# Minibinder variants against a DUF1573 protein

The target was a DUF1573 domain-containing protein from Bacteroidota: MKQFFAACALMLGIVSMSVAQEVVTGPSISLDKDVHDYGTIQQGANGACEFTVTNSGTEPLIISRCKGSCGCTVPQCEKSPIAPGNTSAITVKYDTKRIGPINKSVTITSNASNEPTKVIRIKGKVEASDLGNSGGIPVKQPAAGAPTTGKQ

The starting minibinder was: GLSKEEIVRLMKEQGFEEVDLLVEMFMELSEKDTREGIDEIVDYFNKRKYAYYLLQFLDDVEYNTDSEKVLRVIKRNKRRVRRLLQ

Predicted complex (target, then binder):
């Protein structure tokens, strides 16, 4: 009976210590989401979105580069070190003058031990605006029920 | 490289809404295949009604290449396409 009580106490203590000792060492990148979905938006709508980066590691996280897959997708990343447990925002702006589907990526390069090259994505669709595209060739028209932002 | 028939099939199936997929495919090709693929796409979409998507395609390939040979092909074809829009 006394040996069983001692074993239980040791097992509980060992589990607690093991959990604390198994904390990821070094910088570690974690994001609130891997994909931002704009849904269906009108041409000229606000194309900005935000991804929250968390340093889930034990050393400063440094993002050295953020690059979009096109000039139409512009990320803004803080270059200052992100302390352990702290967050930073990555703002991504899509050029919503471009009509058609959105399927773009941003490559985040950092000193993270877990994922030194992290890819995030934006998706959605930009529908033609009756007001915005008078000088070019129209793209495929949206289906019935597309939202409008004009006064009618 | 991609055959002309494959490019035409992809464009028809995608309805020009999948320009991003085509850019990804072309950026995985060798420099030679990418240059030839650009010319084939431009030849297919030289009609005025597709010029808008063709500009998007050319802009996206331009953004993703460091090749001077590919850049020259892009610049030439962007001038052709802009004339079609005027």
């Amino acid at each position: 009976m006394k040996q069983f009580f001692a074993a239980c106490a040791l097992m509980l203590g060992i589990v607690s210590m093991s959990v604390a000792q198994e904390v990821v060492t070094g910088p570690s990148i974690s994001l609130d989401k891997d994909v931002h979905d704009y849904g269906t938006i009108q041409q000229g709508a606000n194309g900005a979105c935000e991804f929250t980066v968390t340093n889930s590691g034990t050393e400063p996280l440094i993002i050295s580069r953020c690059k979009g897959s096109c000039g139409c997708t512009v990320p803004q990343c803080e270059k200052s070190p992100i302390a352990p447990g702290n967050t930073s925002a990555i703002t991504v702006k899509y050029d919503t003058k471009r009509i058609g589907p959105i399927n773009k990526s941003v490559t985040i390069t950092s000193n993270a031990s877990n994922e030194p090259t992290k890819v995030i994505r934006i998706k959605g669709k930009v529908e033609a605006s009756d007001l915005g595209n008078s000088g070019g060739i129209p793209v495929k028209q949206p289906a019935a029920g597309a939202p409008t932002t004009g006064k009618q | 490289g991609l055959s002309k028939e494959e490019i035409v099939r992809l464009m028809k199936e995608q309805g020009f809404e999948e320009v991003d997929l085509l850019v990804e495919m072309f950026m995985e090709l060798s420099e030679k295949d990418t240059r030839e693929g650009i010319d084939e796409i431009v030849d297919y979409f030289n009609k005025r009604k597709y010029a808008y998507y063709l500009l998007q395609f050319l802009d996206d390939v331009e953004y993703n290449t460091d090749s001077e040979k590919v850049l020259r092909v892009i610049k030439r074809n962007k001038r052709r396409v802009r004339r079609l829009l005027q």

Every structure and binding effect described here was computed, not measured.

## Phe16Pro and Tyr52Arg

Let's begin with a pair. Binder Phe16 had no steady partner, while Tyr52, on helix 4, lay against target Ile99 and hydrogen-bonded to the backbone of Lys97 and Ile99. The double mutant was a stronger predicted hit than the start and became the template, our running best.

Arg52 kept only the Ile99 packing, Pro16 made no lasting contact, and the binder shifted. These contacts explained little, and neither mutation could take sole credit.

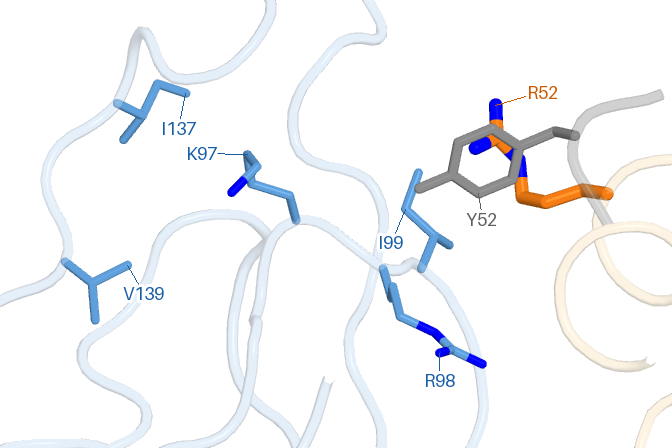
Tyr52Arg, with the old side chain gray, the new one orange, and target residues, including Lys97, Arg98 and Ile99, blue. Each close-up shows one of several predicted models, with close polar atoms joined by dashes; some don't hold up in repeat predictions, and the text doesn't count them.

## Arg52Trp

Next, the binder's Arg52, resting on target Ile99, became tryptophan. There was reason to expect weaker binding. No reliable placement emerged; perhaps the bulky indole fitted less easily than a flexible arginine.

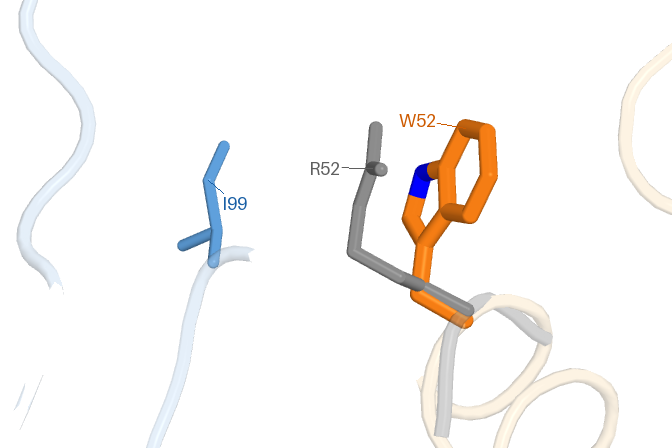
Arg52Trp, overlaid on the template's pose beside target Ile99.

## Gln14Leu and Leu71Lys

Neither binder residue, on helices 1 and 5, touched the target consistently. Mutating both weakened predicted binding. The docking became uncertain, and the contacts offered no explanation.

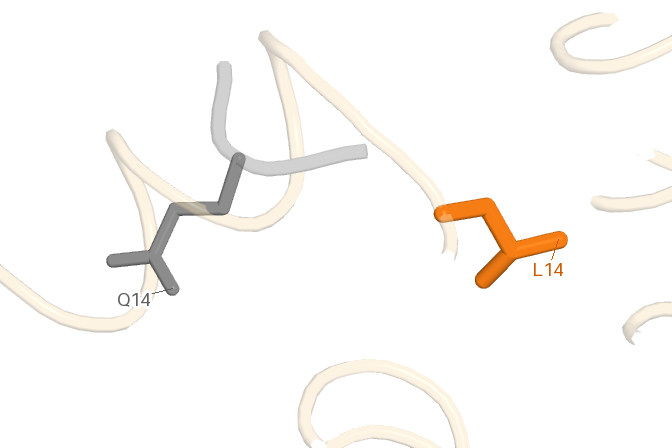
Gln14Leu on the template's pose, with no target residue close enough to draw.

## Tyr63Val

Now to binder Tyr63, on helix 4, which lay across target Lys67 and the loop of Ser69, Cys70 and Gly71. When valine was introduced, the modelled complex was far weaker. It had no dependable arrangement, possibly because valine was too short to cover that loop.

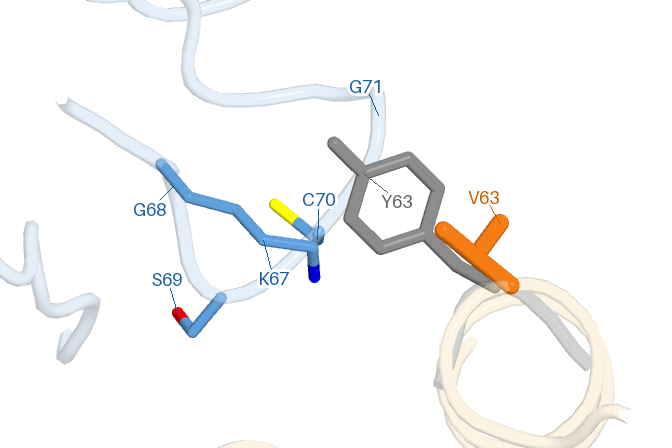
Tyr63Val on the template's pose, facing target Lys67 through Gly71.

## Tyr63Leu

What about the longer leucine against that same target loop? The binder with Tyr63Leu was a far weaker predicted hit than the template. Its position was again uncertain, suggesting that hydrophobicity with a little more reach was insufficient.

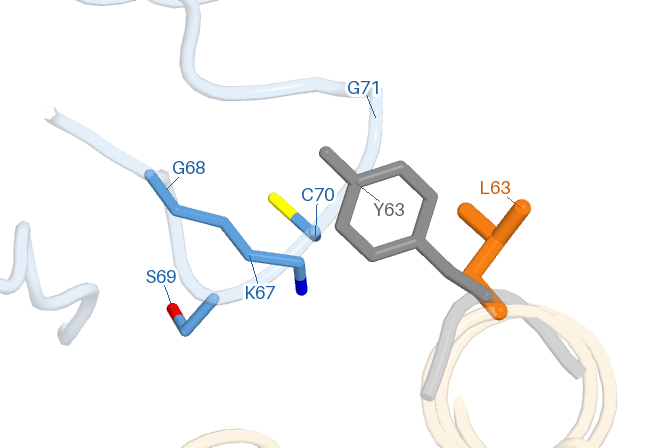
Tyr63Leu, overlaid on the template's pose near target Lys67 through Gly71.

## Tyr63Ile

Isoleucine then replaced the same loop-covering tyrosine. There was reason to expect much weaker binding. Once more, no convincing complex formed. Together, the aliphatic variants suggested a need for a broad, flat ring, which can lie against the backbone that glycine leaves exposed.

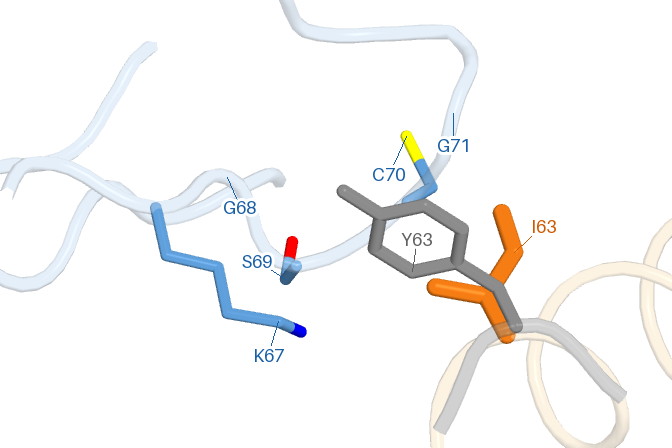
Tyr63Ile on the template's pose, alongside target Lys67 through Gly71.

## Gln56Tyr

On the same helix, binder Gln56 leaned on target Arg98 and hydrogen-bonded to the Ile99 backbone. Tyrosine here greatly strengthened predicted binding and entered the template.

Tyr56 kept both interactions, and binder Glu24 gained a hydrogen bond to target Ser105. The ring plausibly offered the arginine a broader surface, while the hydroxyl took over the polar role.

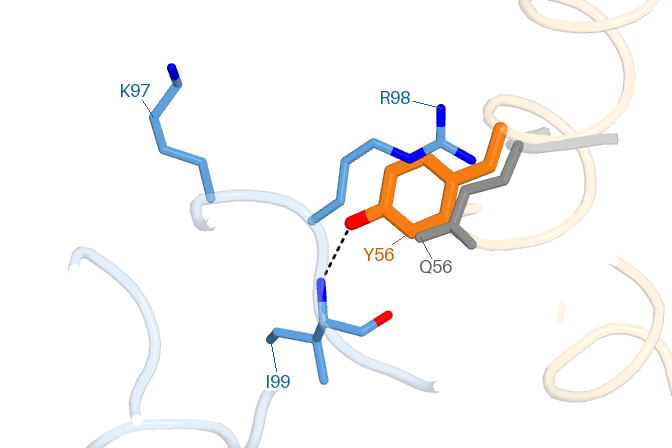
Gln56Tyr beside target Lys97, Arg98 and Ile99.

## Arg52Trp and Tyr56Glu

Binder Arg52 now only grazed target Ile99, while Tyr56 engaged both Arg98 and Ile99. When tryptophan and glutamate replaced them, the computed complex was far weaker.

The binder could not be placed with confidence. Losing the tyrosine probably hurt, even with an acid offered to target Arg98, but Arg52Trp had been unfavorable before and may have contributed.

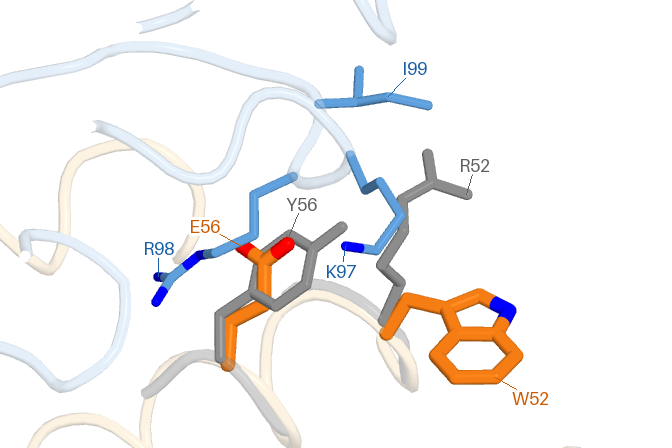
Tyr56Glu and Arg52Trp on the template's pose, near target Lys97, Arg98 and Ile99.

## Glu24Ser

Over on helix 2, binder Glu24 hydrogen-bonded to target Ser105. The serine variant was a comparable predicted hit to the template, which kept its glutamate. Ser24 found no steady partner and the binder moved, so that bond seemed dispensable in this setting.

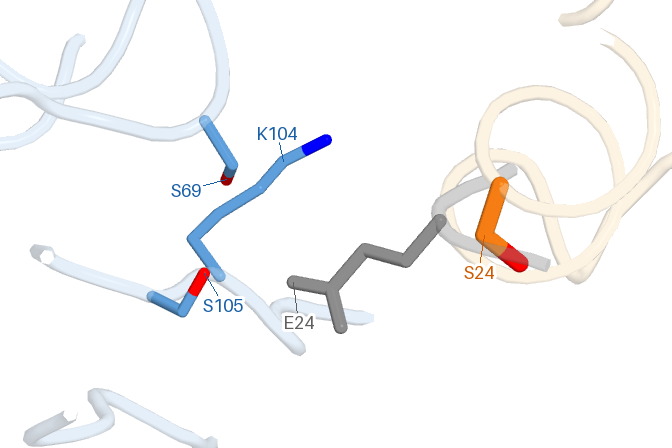
Glu24Ser with target Ser69, Lys104 and Ser105.

## Glu18Val and Tyr56Phe

Binder Glu18 brushed target Pro101, and Tyr56 held target Arg98 and the Ile99 backbone. There was reason to expect that this pair of mutations made binding weaker.

Val18 had no stable contact. Phe56 still met Arg98 but lost the hydrogen bond, which pointed to the missing hydroxyl, although this trial did not isolate it.

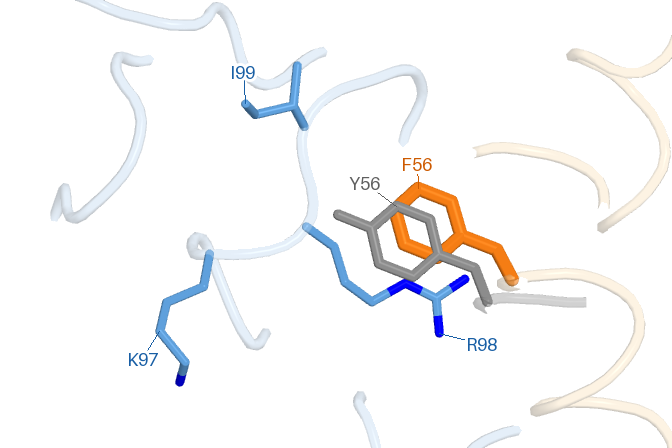
Tyr56Phe next to target Lys97, Arg98 and Ile99.

## Asp20Asn

Now consider binder Asp20, on helix 2, which lay against Lys104 in a target strand and formed a salt bridge with it. Asp20Asn greatly strengthened predicted binding and was carried forward.

Asn20 hydrogen-bonded to Lys104 through both side chain and backbone. Binder Glu17 and Leu21 also settled against target Pro101, and binder Glu24 against target Ser69. An amide can donate as well as accept hydrogen bonds, which may have helped seat the whole helix.

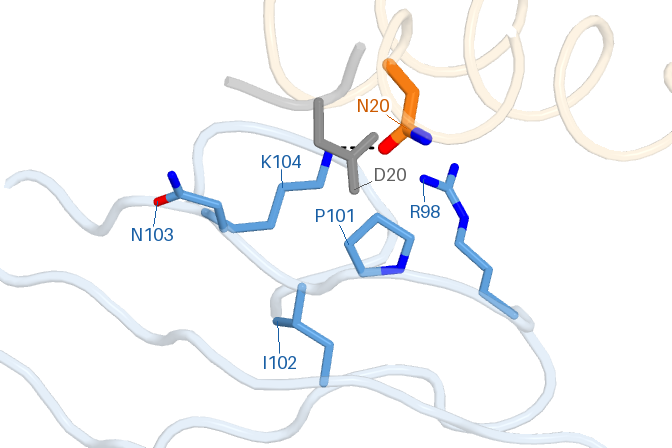
Asp20Asn with target Arg98 and Pro101 through Lys104.

## Tyr56Trp

Back to binder Tyr56, with its ring on target Arg98 and its bond to the Ile99 backbone. When tryptophan was introduced, the predicted complex was far weaker.

Trp56 touched both residues without that bond. The binder shifted, and its Asn20 lost the hydrogen bonds to target Lys104. The larger ring apparently disturbed both contacting helices.

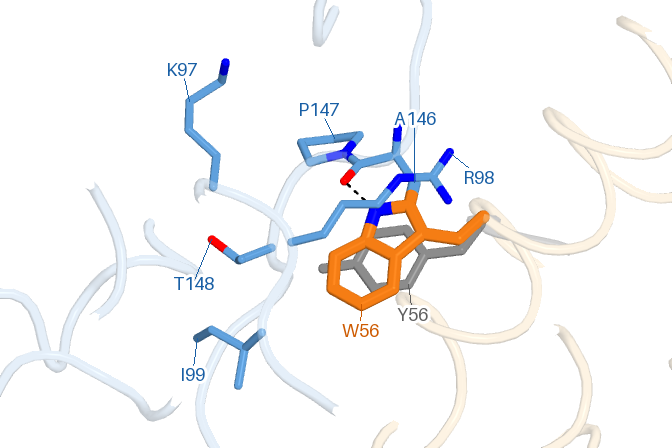
Tyr56Trp near target Lys97 through Ile99 and Ala146 through Thr148, with the template overlaid on the new pose.

## Leu21Asn and Tyr53Ile

Binder Leu21 sat against target Pro101 and Asn103, while binder Tyr53 skimmed target Ile99. The double mutant was a far weaker predicted hit than the template.

Ile53 still skimmed Ile99, but Asn21 retained only Asn103. Binder Asn20 lost its side-chain bond to target Lys104, although binder Asn64 gained a hydrogen bond to target Lys67. Losing nonpolar cover on the proline was a plausible cause, though not separately tested.

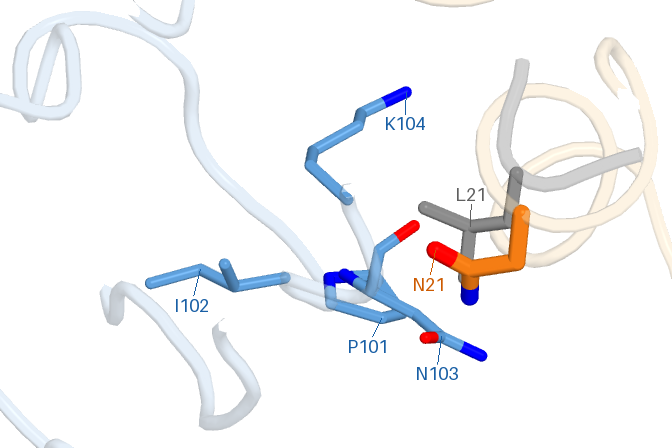
Leu21Asn facing target Pro101 through Lys104.

## Glu18Ile

Binder Glu18, only lightly touching target Pro101, became isoleucine. There was reason to expect much weaker binding. Ile18 pressed against Pro101, but binder Glu17 lost its own contact there. The new packing may have displaced a more useful interaction.

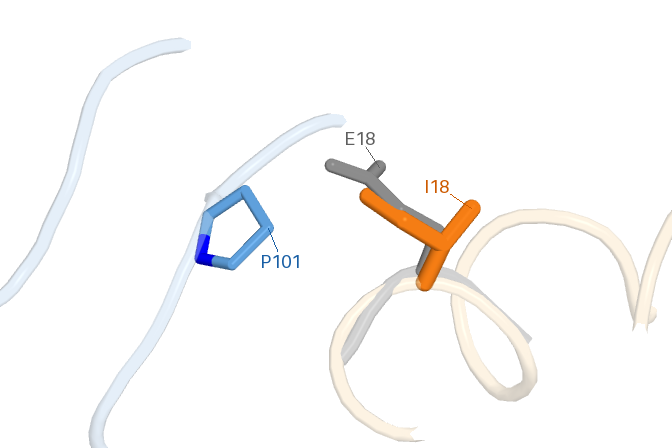
Glu18Ile beside target Pro101.

## Glu24Asn and Arg52Phe

By now, binder Glu24 touched target Ser69, hydrogen-bonded to Ser105 and formed a salt bridge with Arg121. Binder Arg52 just reached target Ile99. Mutating both greatly weakened predicted binding.

Asn24 made no steady contact, and Phe52 only brushed target Lys140 and Ala143. The binder moved, losing its packing on target Pro101 and its Asn20 backbone bond to target Lys104. Glu24 may have mattered more in this template, but either mutation could have been responsible.

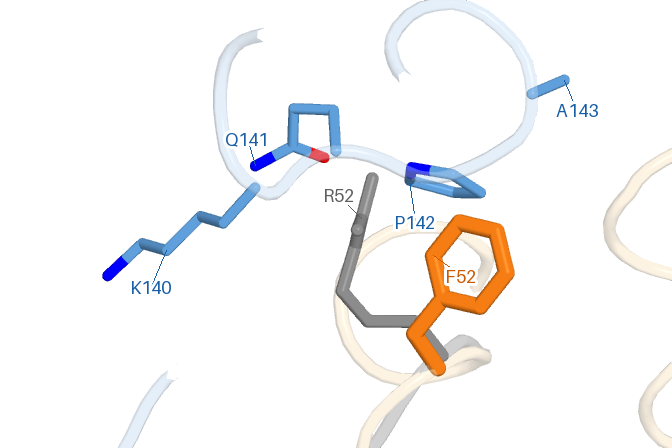
Arg52Phe near target Lys140 through Ala143, with the template overlaid on the new pose.

## Tyr56Phe and Tyr63Leu

This trial changed the binder tyrosines facing target Arg98 and Ile99 and the loop around Cys70. With both mutations introduced, the modelled complex was far weaker. No trustworthy placement emerged, as with Tyr63Leu alone, so the phenylalanine's share was unclear.

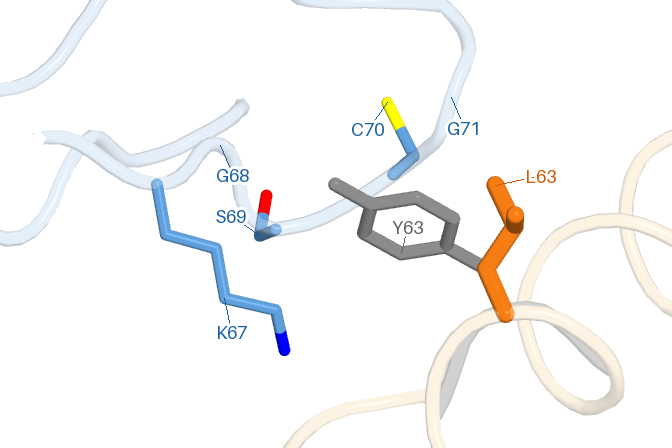
Tyr63Leu on the template's pose, beside target Lys67 through Gly71.

## Asn20Ala and Tyr53Trp

Binder Asn20 hydrogen-bonded to target Lys104, and binder Tyr53 grazed target Ile99. The variant with alanine and tryptophan was a far weaker predicted hit than the template.

Ala20 only skimmed target Asn103 and Arg121, and Trp53 had no steady partner. The binder shifted: its Arg52 settled on target Ile99, but its Leu21 left Pro101 and Asn103, and its Glu24 left Ser69. Removing the amide may have unseated helix 2, though the tryptophan could have contributed.

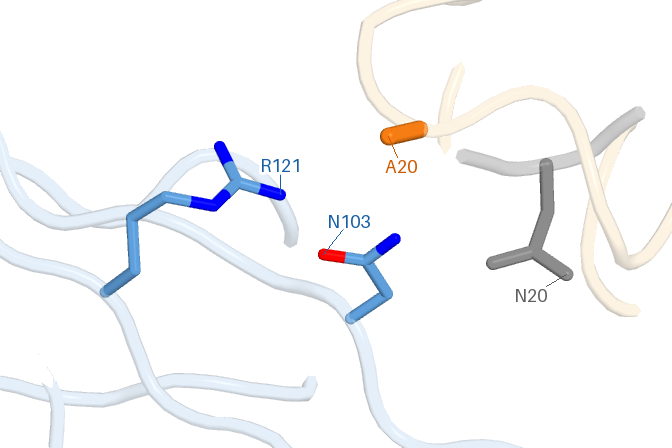
Asn20Ala near target Asn103 and Arg121, with the template overlaid on the new pose.

## Phe16Pro, Asp20Asn, Tyr52Arg and Gln56Tyr

The best design carried these mutations and was predicted to bind far better than the start: GLSKEEIVRLMKEQGPEEVNLLVEMFMELSEKDTREGIDEIVDYFNKRKYARYLLYFLDDVEYNTDSEKVLRVIKRNKRRVRRLLQ

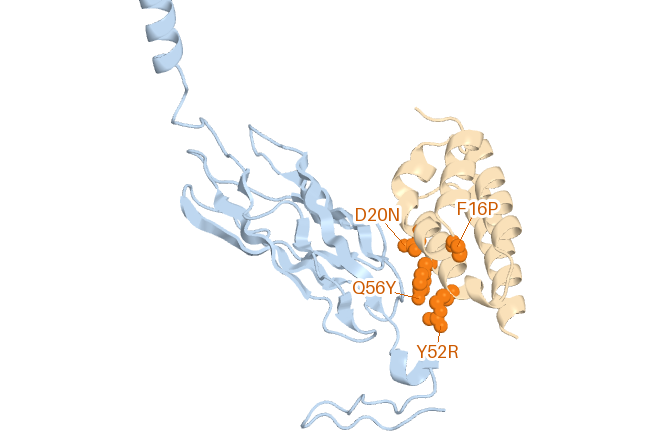
The final complex, with the target pale blue, the binder pale orange and the mutated side chains as orange spheres.

So what did this target want? On binder helix 4, the predictions favored tyrosine at 63 to cover target Lys67 and the Ser69 to Gly71 loop, and tyrosine at 56 to combine a ring against target Arg98 with a hydrogen bond to the Ile99 backbone. Binder Asp60 formed salt bridges with target Arg98 and Lys104, and binder Asn64 bonded to the target's Ser69 backbone, though neither was varied.

On helix 2, they favored a neutral amide at 20 for target Lys104. Less directly, they supported leucine at 21 and glutamate at 17 against target Pro101, and glutamate at 24 reaching target Ser105 and Arg121.

They disfavored aliphatic side chains at binder position 63, tryptophan at 52 or 56, and isoleucine at 18. Extra packing did not pay in these predictions when it cost helix 2 its contacts.